# Shaping a minibinder against a Nocardia DUF86 protein

Our target is a DUF86 domain-containing protein from Nocardia: MKQREERYLADIVLAAYQIATYLRDISRADFATDRLRQDAVVRQLEIIGEASSALSDATRADHPDIPWRDVRGMRNRLAHAYFDIDVELVYDTATRSAPDIAEAVFAIVAELHPAEVERILANKPAWLD

Our starting design is a minibinder of 63 residues: MSSDEKMFVSLHKIKDAVGEEDPKKLREATDMFAEAMKEEGYSDEEIEDLAAAGQAKIEKLEQ

The predicted pose of the binder on its target:
Amino acid sequence: MKQREERYLADIVLAAYQIATYLRDISRADFATDRLRQDAVVRQLEIIGEASSALSDATRADHPDIPWRDVRGMRNRLAHAYFDIDVELVYDTATRSAPDIAEAVFAIVAELHPAEVERILANKPAWLD
Amino acid sequence: MSSDEKMFVSLHKIKDAVGEEDPKKLREATDMFAEAMKEEGYSDEEIEDLAAAGQAKIEKLEQ
């Protein structure tokens, strides 16, 4: 795998960590009225989508256990959010899909790219599993 | 341009068109995104749902 693609994989995990940071102790109700936080979370979801799209077809084929369907679903959810902000959809994507994608991607990075593991763990929030 | 790349490009164009409040640009970007969804194997229902949401936003901008 090219060095650039292992950075894209790491970027996916790091963006999910940033989302977890933004949503720490933030209820669905609090999120719904916090436009600045909504925009920050949407930005991290965009980063996940962009990094995922930058991966080659060969890389995606080599890792069929990554939930690429959820990654594609995330792009569809972003389009809906741009049409008319749906804070429930954004919150659900940020608290469910993003962590699931990150967990699967981290497992691959930990197996194949141990140098990136140190960078990822250095940025992992202490309260995450 | 691959269908995956087309979805990413059109997603960005949707974001720009909404920010610019440009309904013609939004229609073009939404159509491109829906076409890419079809190429990626999305169901007819998923494509119709996105197209309907895009159309609703276009109508709001045209008011």

The site is mostly helical. The binder's first helix lies along the target's Glu46, Glu50, Arg75 and Tyr82, its second helix and the following loop meet Arg72 and Asn76, and its third reaches His80. All three helices touch the target's Phe83.

Every structure and binding effect here is a model prediction, and experiments might disagree. We compare each mutant with the baseline, the best design so far. Substitutions are always in the binder.

## 1. Positions 15, 30 and 33

We begin with lysine 15 to valine, threonine 30 to alanine and phenylalanine 33 to glutamine. Lys15 forms a salt bridge with the target's Glu46 and rests on Tyr82, Thr30 touches its Phe83, and Phe33 covers its Asn76 and Ala79.

The modelled interaction gets much weaker, with no reliable placement of the binder. Losing charge or nonpolar surface could be responsible, but we cannot separate the substitutions.

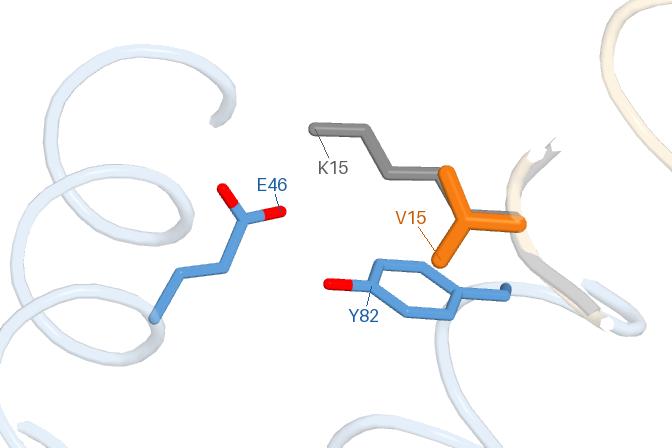
Lysine 15 to valine, overlaid on the earlier pose near the target's Glu46 and Tyr82, with the old side chain gray, the new one orange and target residues blue. These views use one predicted model apiece and draw its polar contacts as dashes; the description keeps to bonds found in a majority of the models.

## 2. Position 42

Next comes tyrosine 42 to methionine. This loop residue lies against the target's Arg72 and hydrogen-bonds to its backbone.

The modelled interaction gets stronger, and this mutant becomes the baseline. Met42 gives up the hydrogen bond but touches both Arg72 and Asn76 on the target, while the binder's Glu40 also settles against Arg72. A flexible, nonpolar chain probably fits here better than a rigid ring.

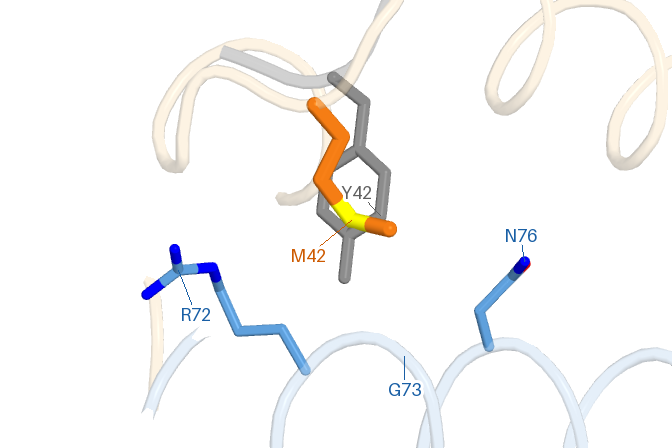
Tyrosine 42 to methionine, with the target's Arg72, Gly73 and Asn76.

## 3. Positions 4, 8 and 49

Now we combine aspartate 4 to arginine, phenylalanine 8 to methionine and aspartate 49 to histidine. On the target, Asp4 pairs with Arg60 and Arg75, Phe8 rests on Glu50 and Ser53, and Asp49 only grazes His80.

The result is a much stronger modelled interaction, so all three substitutions join the baseline. Arg4 forms a salt bridge with the target's Asp57 and hydrogen-bonds to the backbone of Ser53 and Leu55, despite the nearby positive charge of Arg60. Met8 extends its packing to the target's Gly49 and Arg75, while His49 remains marginal. The binder's His12 also gains a hydrogen bond to the target's Glu50. The first helix looks like the source of the gain, though no substitution is isolated.

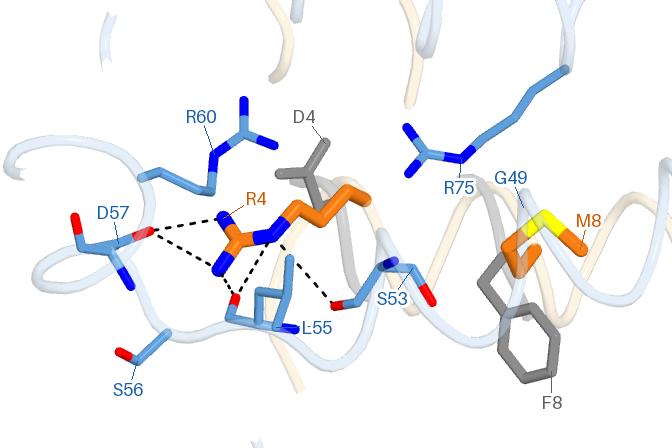
Aspartate 4 to arginine and phenylalanine 8 to methionine, with the target's Gly49, Ser53, Asp57, Arg60 and Arg75.

## 4. Position 50

In the third helix we try leucine 50 to threonine. The leucine leans on the target's His80 and Phe83.

This strengthens the modelled interaction, and Thr50 is carried forward. It trades that packing for hydrogen bonds to the target's Asn76 and His80. A small hydroxyl-bearing side chain seems to suit these polar neighbours better.

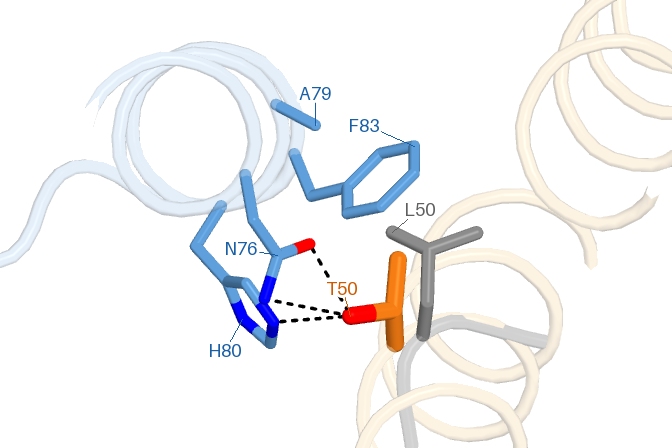
Leucine 50 to threonine, with the target's Asn76, Ala79, His80 and Phe83.

## 5. Positions 8, 15 and 33

Here we have methionine 8 to phenylalanine, lysine 15 to glutamate and phenylalanine 33 to tyrosine. Met8 sits among the target's Gly49, Glu50, Ser53 and Arg75, Lys15 pairs with its Glu46, and Phe33 covers its Asn76 and Ala79.

The modelled interaction weakens sharply, leaving no trustworthy pose. Glu15 would face a like charge in the target's Glu46, which makes it a suspect, but the other substitutions may contribute.

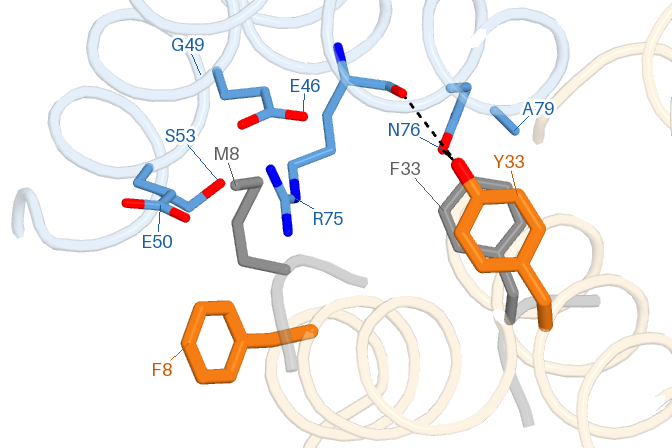
Methionine 8 to phenylalanine and phenylalanine 33 to tyrosine, with the target's Glu50, Ser53, Asn76 and Ala79.

## 6. Positions 8, 33 and 40

Consider methionine 8 to aspartate, phenylalanine 33 to leucine and glutamate 40 to arginine. Met8 and Phe33 provide the packing just described, and Glu40 lies against the target's Arg72, with a backbone hydrogen bond.

We get a far weaker modelled interaction and no dependable complex. Repulsion is plausible in either place, with Asp8 near the target's Glu50 and Arg40 near its Arg72.

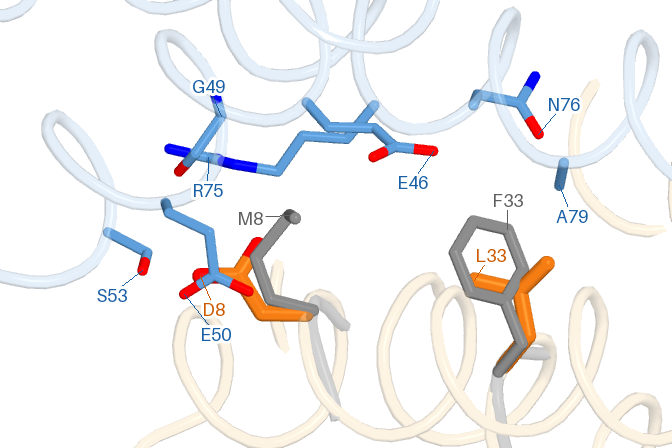
Methionine 8 to aspartate and phenylalanine 33 to leucine, overlaid on the earlier pose near the target's Glu50, Arg75, Asn76 and Ala79.

## 7. Position 7

Take methionine 7 to asparagine. The methionine lies against the target's Arg75.

The modelled interaction gets weaker. Asn7 hydrogen-bonds to that arginine, and the binder's Glu40 gains a salt bridge to it, but the methionine's packing is gone. Arginine has a long hydrocarbon stem, and covering it may be worth more than exposed polar bonds.

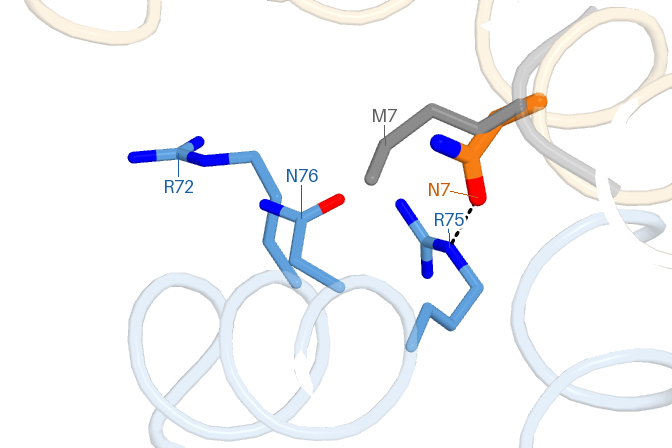
Methionine 7 to asparagine, with the target's Arg72, Arg75 and Asn76.

## 8. Positions 8, 33 and 37

This mutant carries methionine 8 to phenylalanine, phenylalanine 33 to leucine and methionine 37 to valine. Met8 fills the space by the target's Glu50 and Ser53, while Phe33 and Met37 both touch its Asn76.

Much weaker is the verdict on the modelled interaction, and the binder finds no convincing position. All three residues stay hydrophobic, so shape probably matters. Phe8 was accommodated in the starting design, which casts some suspicion on the smaller Leu33 and Val37.

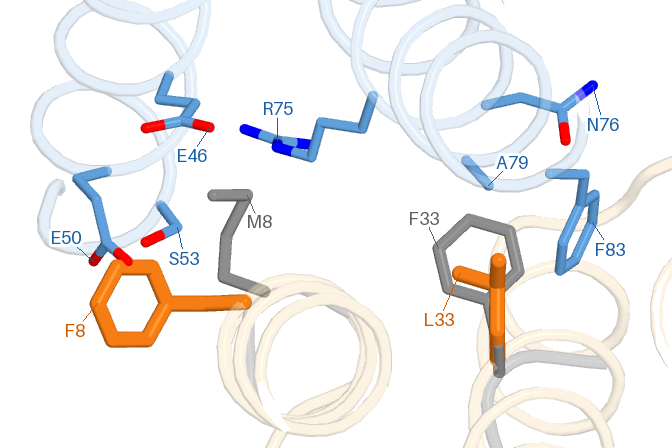
Methionine 8 to phenylalanine and phenylalanine 33 to leucine, overlaid on the earlier pose near the target's Glu50, Ser53, Asn76 and Ala79.

## 9. Position 49

We turn to histidine 49 to lysine. In the current baseline, this histidine rests on the target's His80.

The modelled interaction is essentially unchanged, and we keep His49. The lysine only brushes the target's His80, suggesting that this contact contributes little.

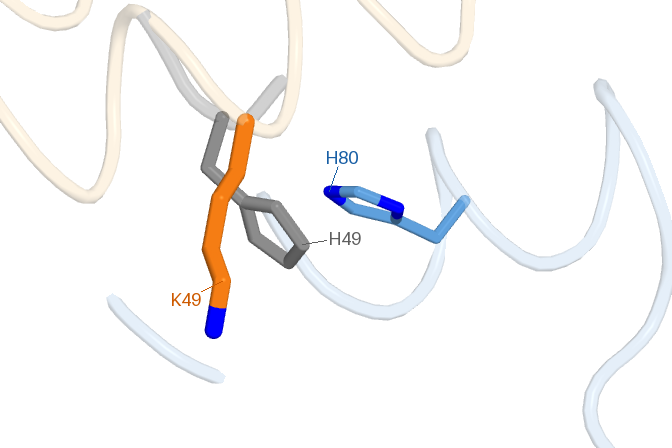
Histidine 49 to lysine, with the target's His80.

## 10. Positions 7, 14 and 15

Along the first helix, we make methionine 7 to asparagine, isoleucine 14 to leucine and lysine 15 to methionine. On the target, Met7 touches Arg75, Ile14 touches Tyr82 and Phe83, and Lys15 pairs with Glu46.

The modelled interaction becomes far weaker, without a credible pose. Asn7 was already unfavorable alone, though less so. Losing the salt bridge or reshaping position 14 may explain the rest.

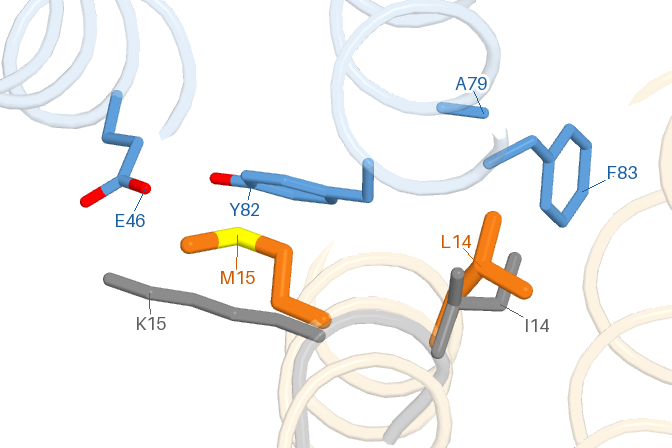
Lysine 15 to methionine and isoleucine 14 to leucine, overlaid on the earlier pose near the target's Glu46, Tyr82 and Phe83.

## 11. Positions 4, 11 and 18

Now come arginine 4 to lysine, leucine 11 to isoleucine and valine 18 to methionine. Arg4 bonds to the target's Asp57 and nearby backbone, Leu11 nestles against its Leu78, Ala79 and Tyr82, and Val18 hardly reaches that tyrosine.

Together they weaken the modelled interaction. Ile11 and Met18 both add packing, but Lys4 loses the salt bridge and backbone hydrogen bonds while staying near the target's positive Arg60. This hints that arginine's branched tip matters beyond its charge, although the binder's Ile14 also loses contact with the target's Tyr82.

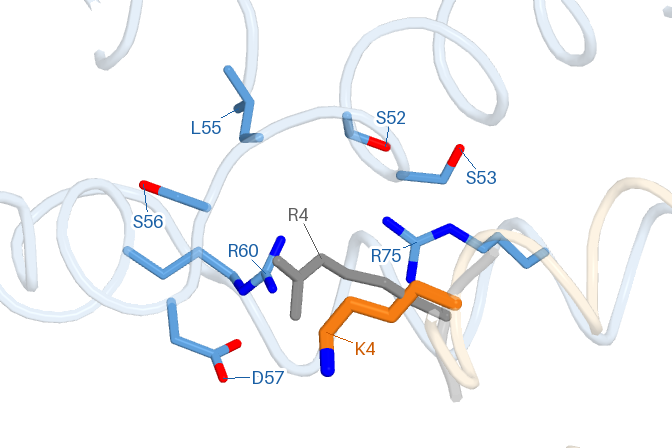
Arginine 4 to lysine, with the target's Ser53, Leu55, Asp57, Arg60 and Arg75.

## 12. Position 53

What about alanine 53 to valine? The alanine sits against the target's Phe83.

Here the modelled interaction gets weaker. Val53 touches the target's His80 as well as Phe83, while the binder's Glu5 loses contact with the target's Ser53. The contacts give no clear explanation, though extra bulk may shift the binder.

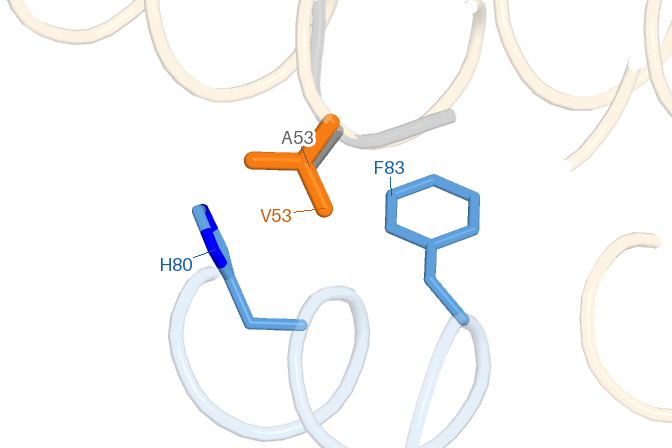
Alanine 53 to valine, with the target's His80 and Phe83.

## 13. Position 40

Next is glutamate 40 to methionine. The glutamate lies along the target's Arg72, with a backbone hydrogen bond.

This one substitution makes the modelled interaction much weaker and the pose uncertain. A negative charge probably suits the neighbourhood of the target's Arg72 and Arg75, which would also fit the result for the mutant containing Arg40.

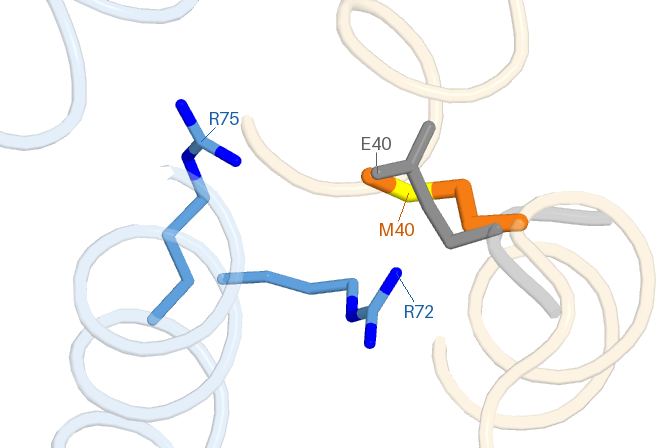
Glutamate 40 to methionine, overlaid on the earlier pose near the target's Arg72 and Arg75.

## 14. Position 15

We now test lysine 15 to tryptophan by itself. The lysine pairs with the target's Glu46 and lies on Tyr82.

The modelled interaction weakens greatly, and no reliable pose emerges. Tryptophan may be too bulky, but it shares something with the valine, glutamate and methionine tried here: none can form the salt bridge.

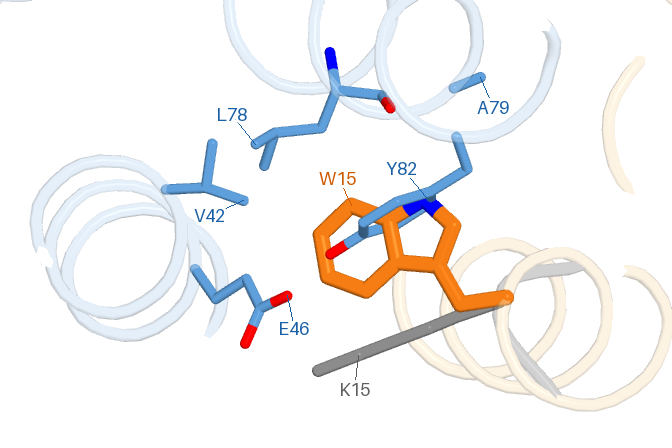
Lysine 15 to tryptophan, overlaid on the earlier pose near the target's Glu46 and Tyr82.

## 15. Positions 4, 15 and 33

This mutant combines arginine 4 to leucine, lysine 15 to glutamine and phenylalanine 33 to tyrosine. Arg4 and Lys15 pair with the target's Asp57 and Glu46 respectively, and Phe33 covers its Asn76 and Ala79.

A much weaker modelled interaction follows, with the binder's placement unresolved. Removing the charges behind those salt bridges is a likely cause, though Tyr33 may also play a part.

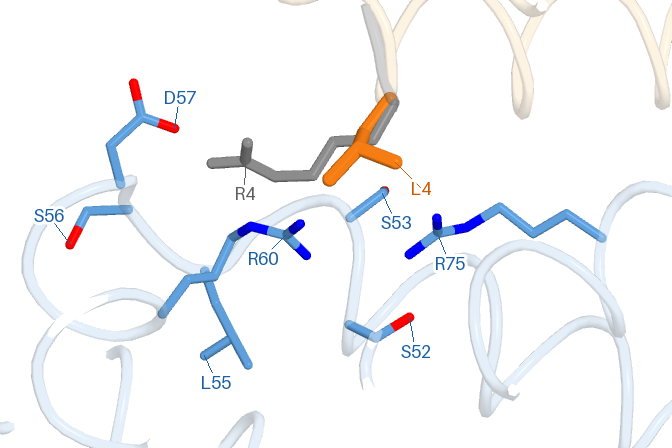
Arginine 4 to leucine, overlaid on the earlier pose near the target's Ser53, Leu55, Asp57 and Arg60.

## 16. Position 57

Back in the third helix, we try lysine 57 to tyrosine. The lysine rests against the target's Phe83.

The modelled interaction gets far weaker, and the complex cannot be placed with confidence. Perhaps a rigid ring fits poorly where a flexible chain lay, or the positive charge was useful near the target's Asp84.

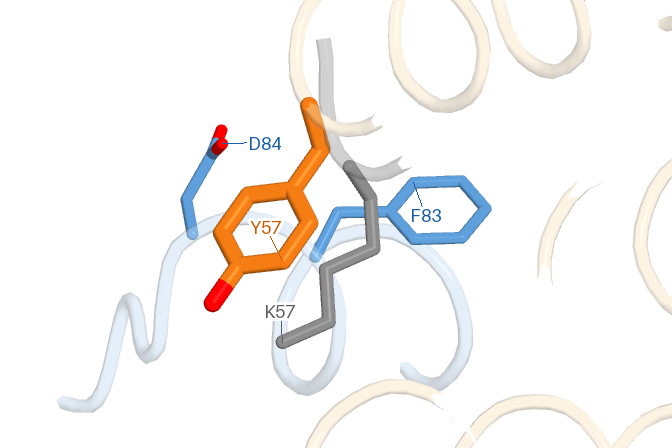
Lysine 57 to tyrosine, with the target's Phe83 and Asp84.

## 17. Positions 2, 11 and 54

Here the substitutions are serine 2 to glutamate, leucine 11 to valine and glycine 54 to tryptophan. Ser2 and Gly54 just skim the target's Ser53 and Phe83 respectively, while Leu11 packs against its Leu78, Ala79 and Tyr82.

We see a much weaker modelled interaction, with no convincing pose. Valine could leave a gap and tryptophan could crowd the interface, but neither is tested alone.

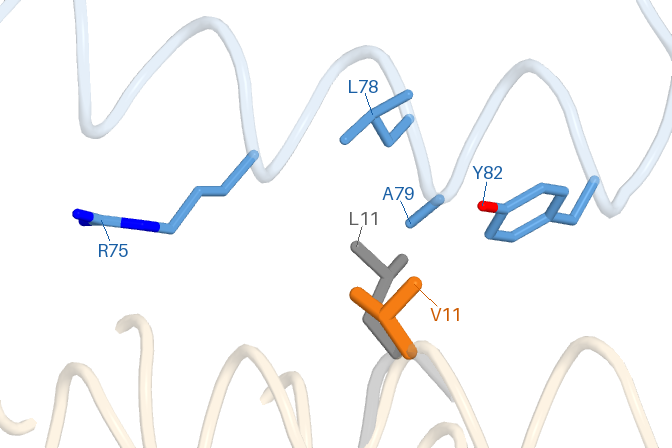
Leucine 11 to valine, overlaid on the earlier pose near the target's Leu78, Ala79 and Tyr82.

## 18. Position 42

In the loop, we make methionine 42 to glutamate. The methionine touches the target's Arg72 and Asn76.

The modelled interaction comes out weaker. Glu42 forms a salt bridge with the target's Arg72 and a hydrogen bond with Asn76, but the binder's Glu40 and Thr50 lose their own hydrogen bonds to those residues. As with the original tyrosine, polar bonding here seems less useful than methionine's flexible packing.

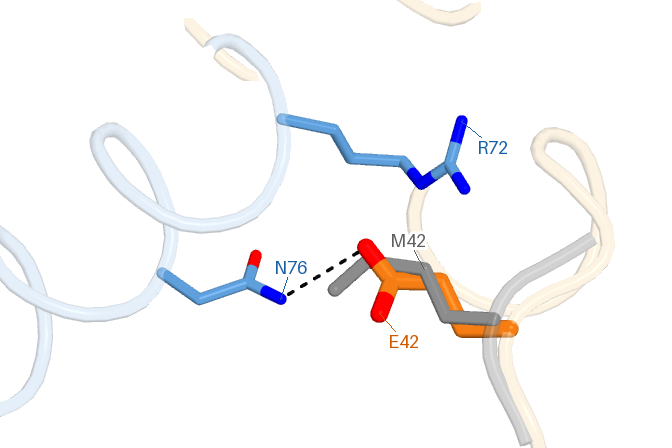
Methionine 42 to glutamate, with the target's Arg72 and Asn76.

## 19. Position 11

We come to leucine 11 to tyrosine. The leucine sits against the target's Leu78, Ala79 and Tyr82.

The modelled interaction gets much weaker. Tyr11 keeps those neighbours and hydrogen-bonds to the target's Glu46, but the binder's Glu5 and His12 lose packing on the target's Ser53 and Glu50. The larger ring may push the first helix out of position.

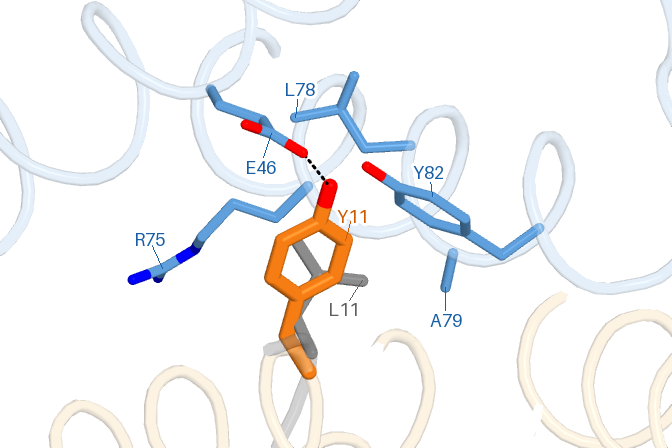
Leucine 11 to tyrosine, with the target's Glu46, Leu78, Ala79 and Tyr82.

## What this target wants

The best design is mutant 4, which carries Arg4, Met8, Met42, His49 and Thr50. Its predicted pose is confident, and its modelled interaction is much stronger than at the start.

Here is its sequence: MSSREKMMVSLHKIKDAVGEEDPKKLREATDMFAEAMKEEGMSDEEIEHTAAAGQAKIEKLEQ

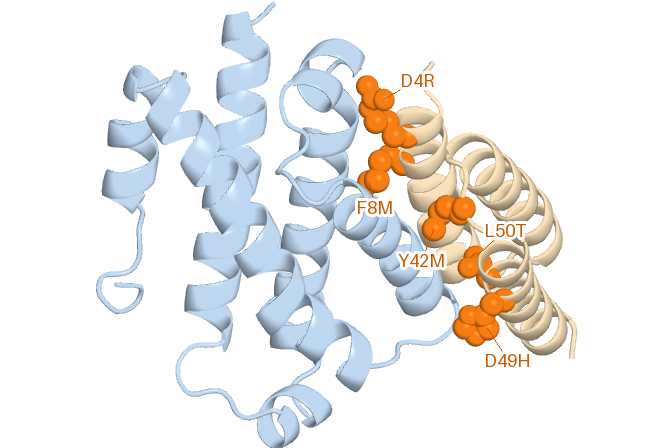
The whole final complex, with the target pale blue, the binder pale orange and side chains that differ from the start as orange spheres.

The predictions favor charges matched to their surroundings: Lys15 for the target's Glu46, Glu40 beside its Arg72, and Arg4 for its Asp57 and nearby backbone. They favor flexible methionines at binder positions 7, 8 and 42, and a small hydrogen-bonding threonine at 50. Position 49 accepts histidine or lysine.

The nonpolar centre appears to need a close fit, with the binder's Leu11, Ile14 and Phe33 against the target surface from Asn76 to Phe83, and Ala53 and Lys57 beside that phenylalanine. Our evidence for positions 4, 8, 14 and 33 is less direct, since they only change alongside others.

The predictions argue against removing the charge at binder positions 15 or 40, adding bulk at 11 or 53, placing an aromatic ring at 57, and trading methionine packing for polar bonds at 7 or 42.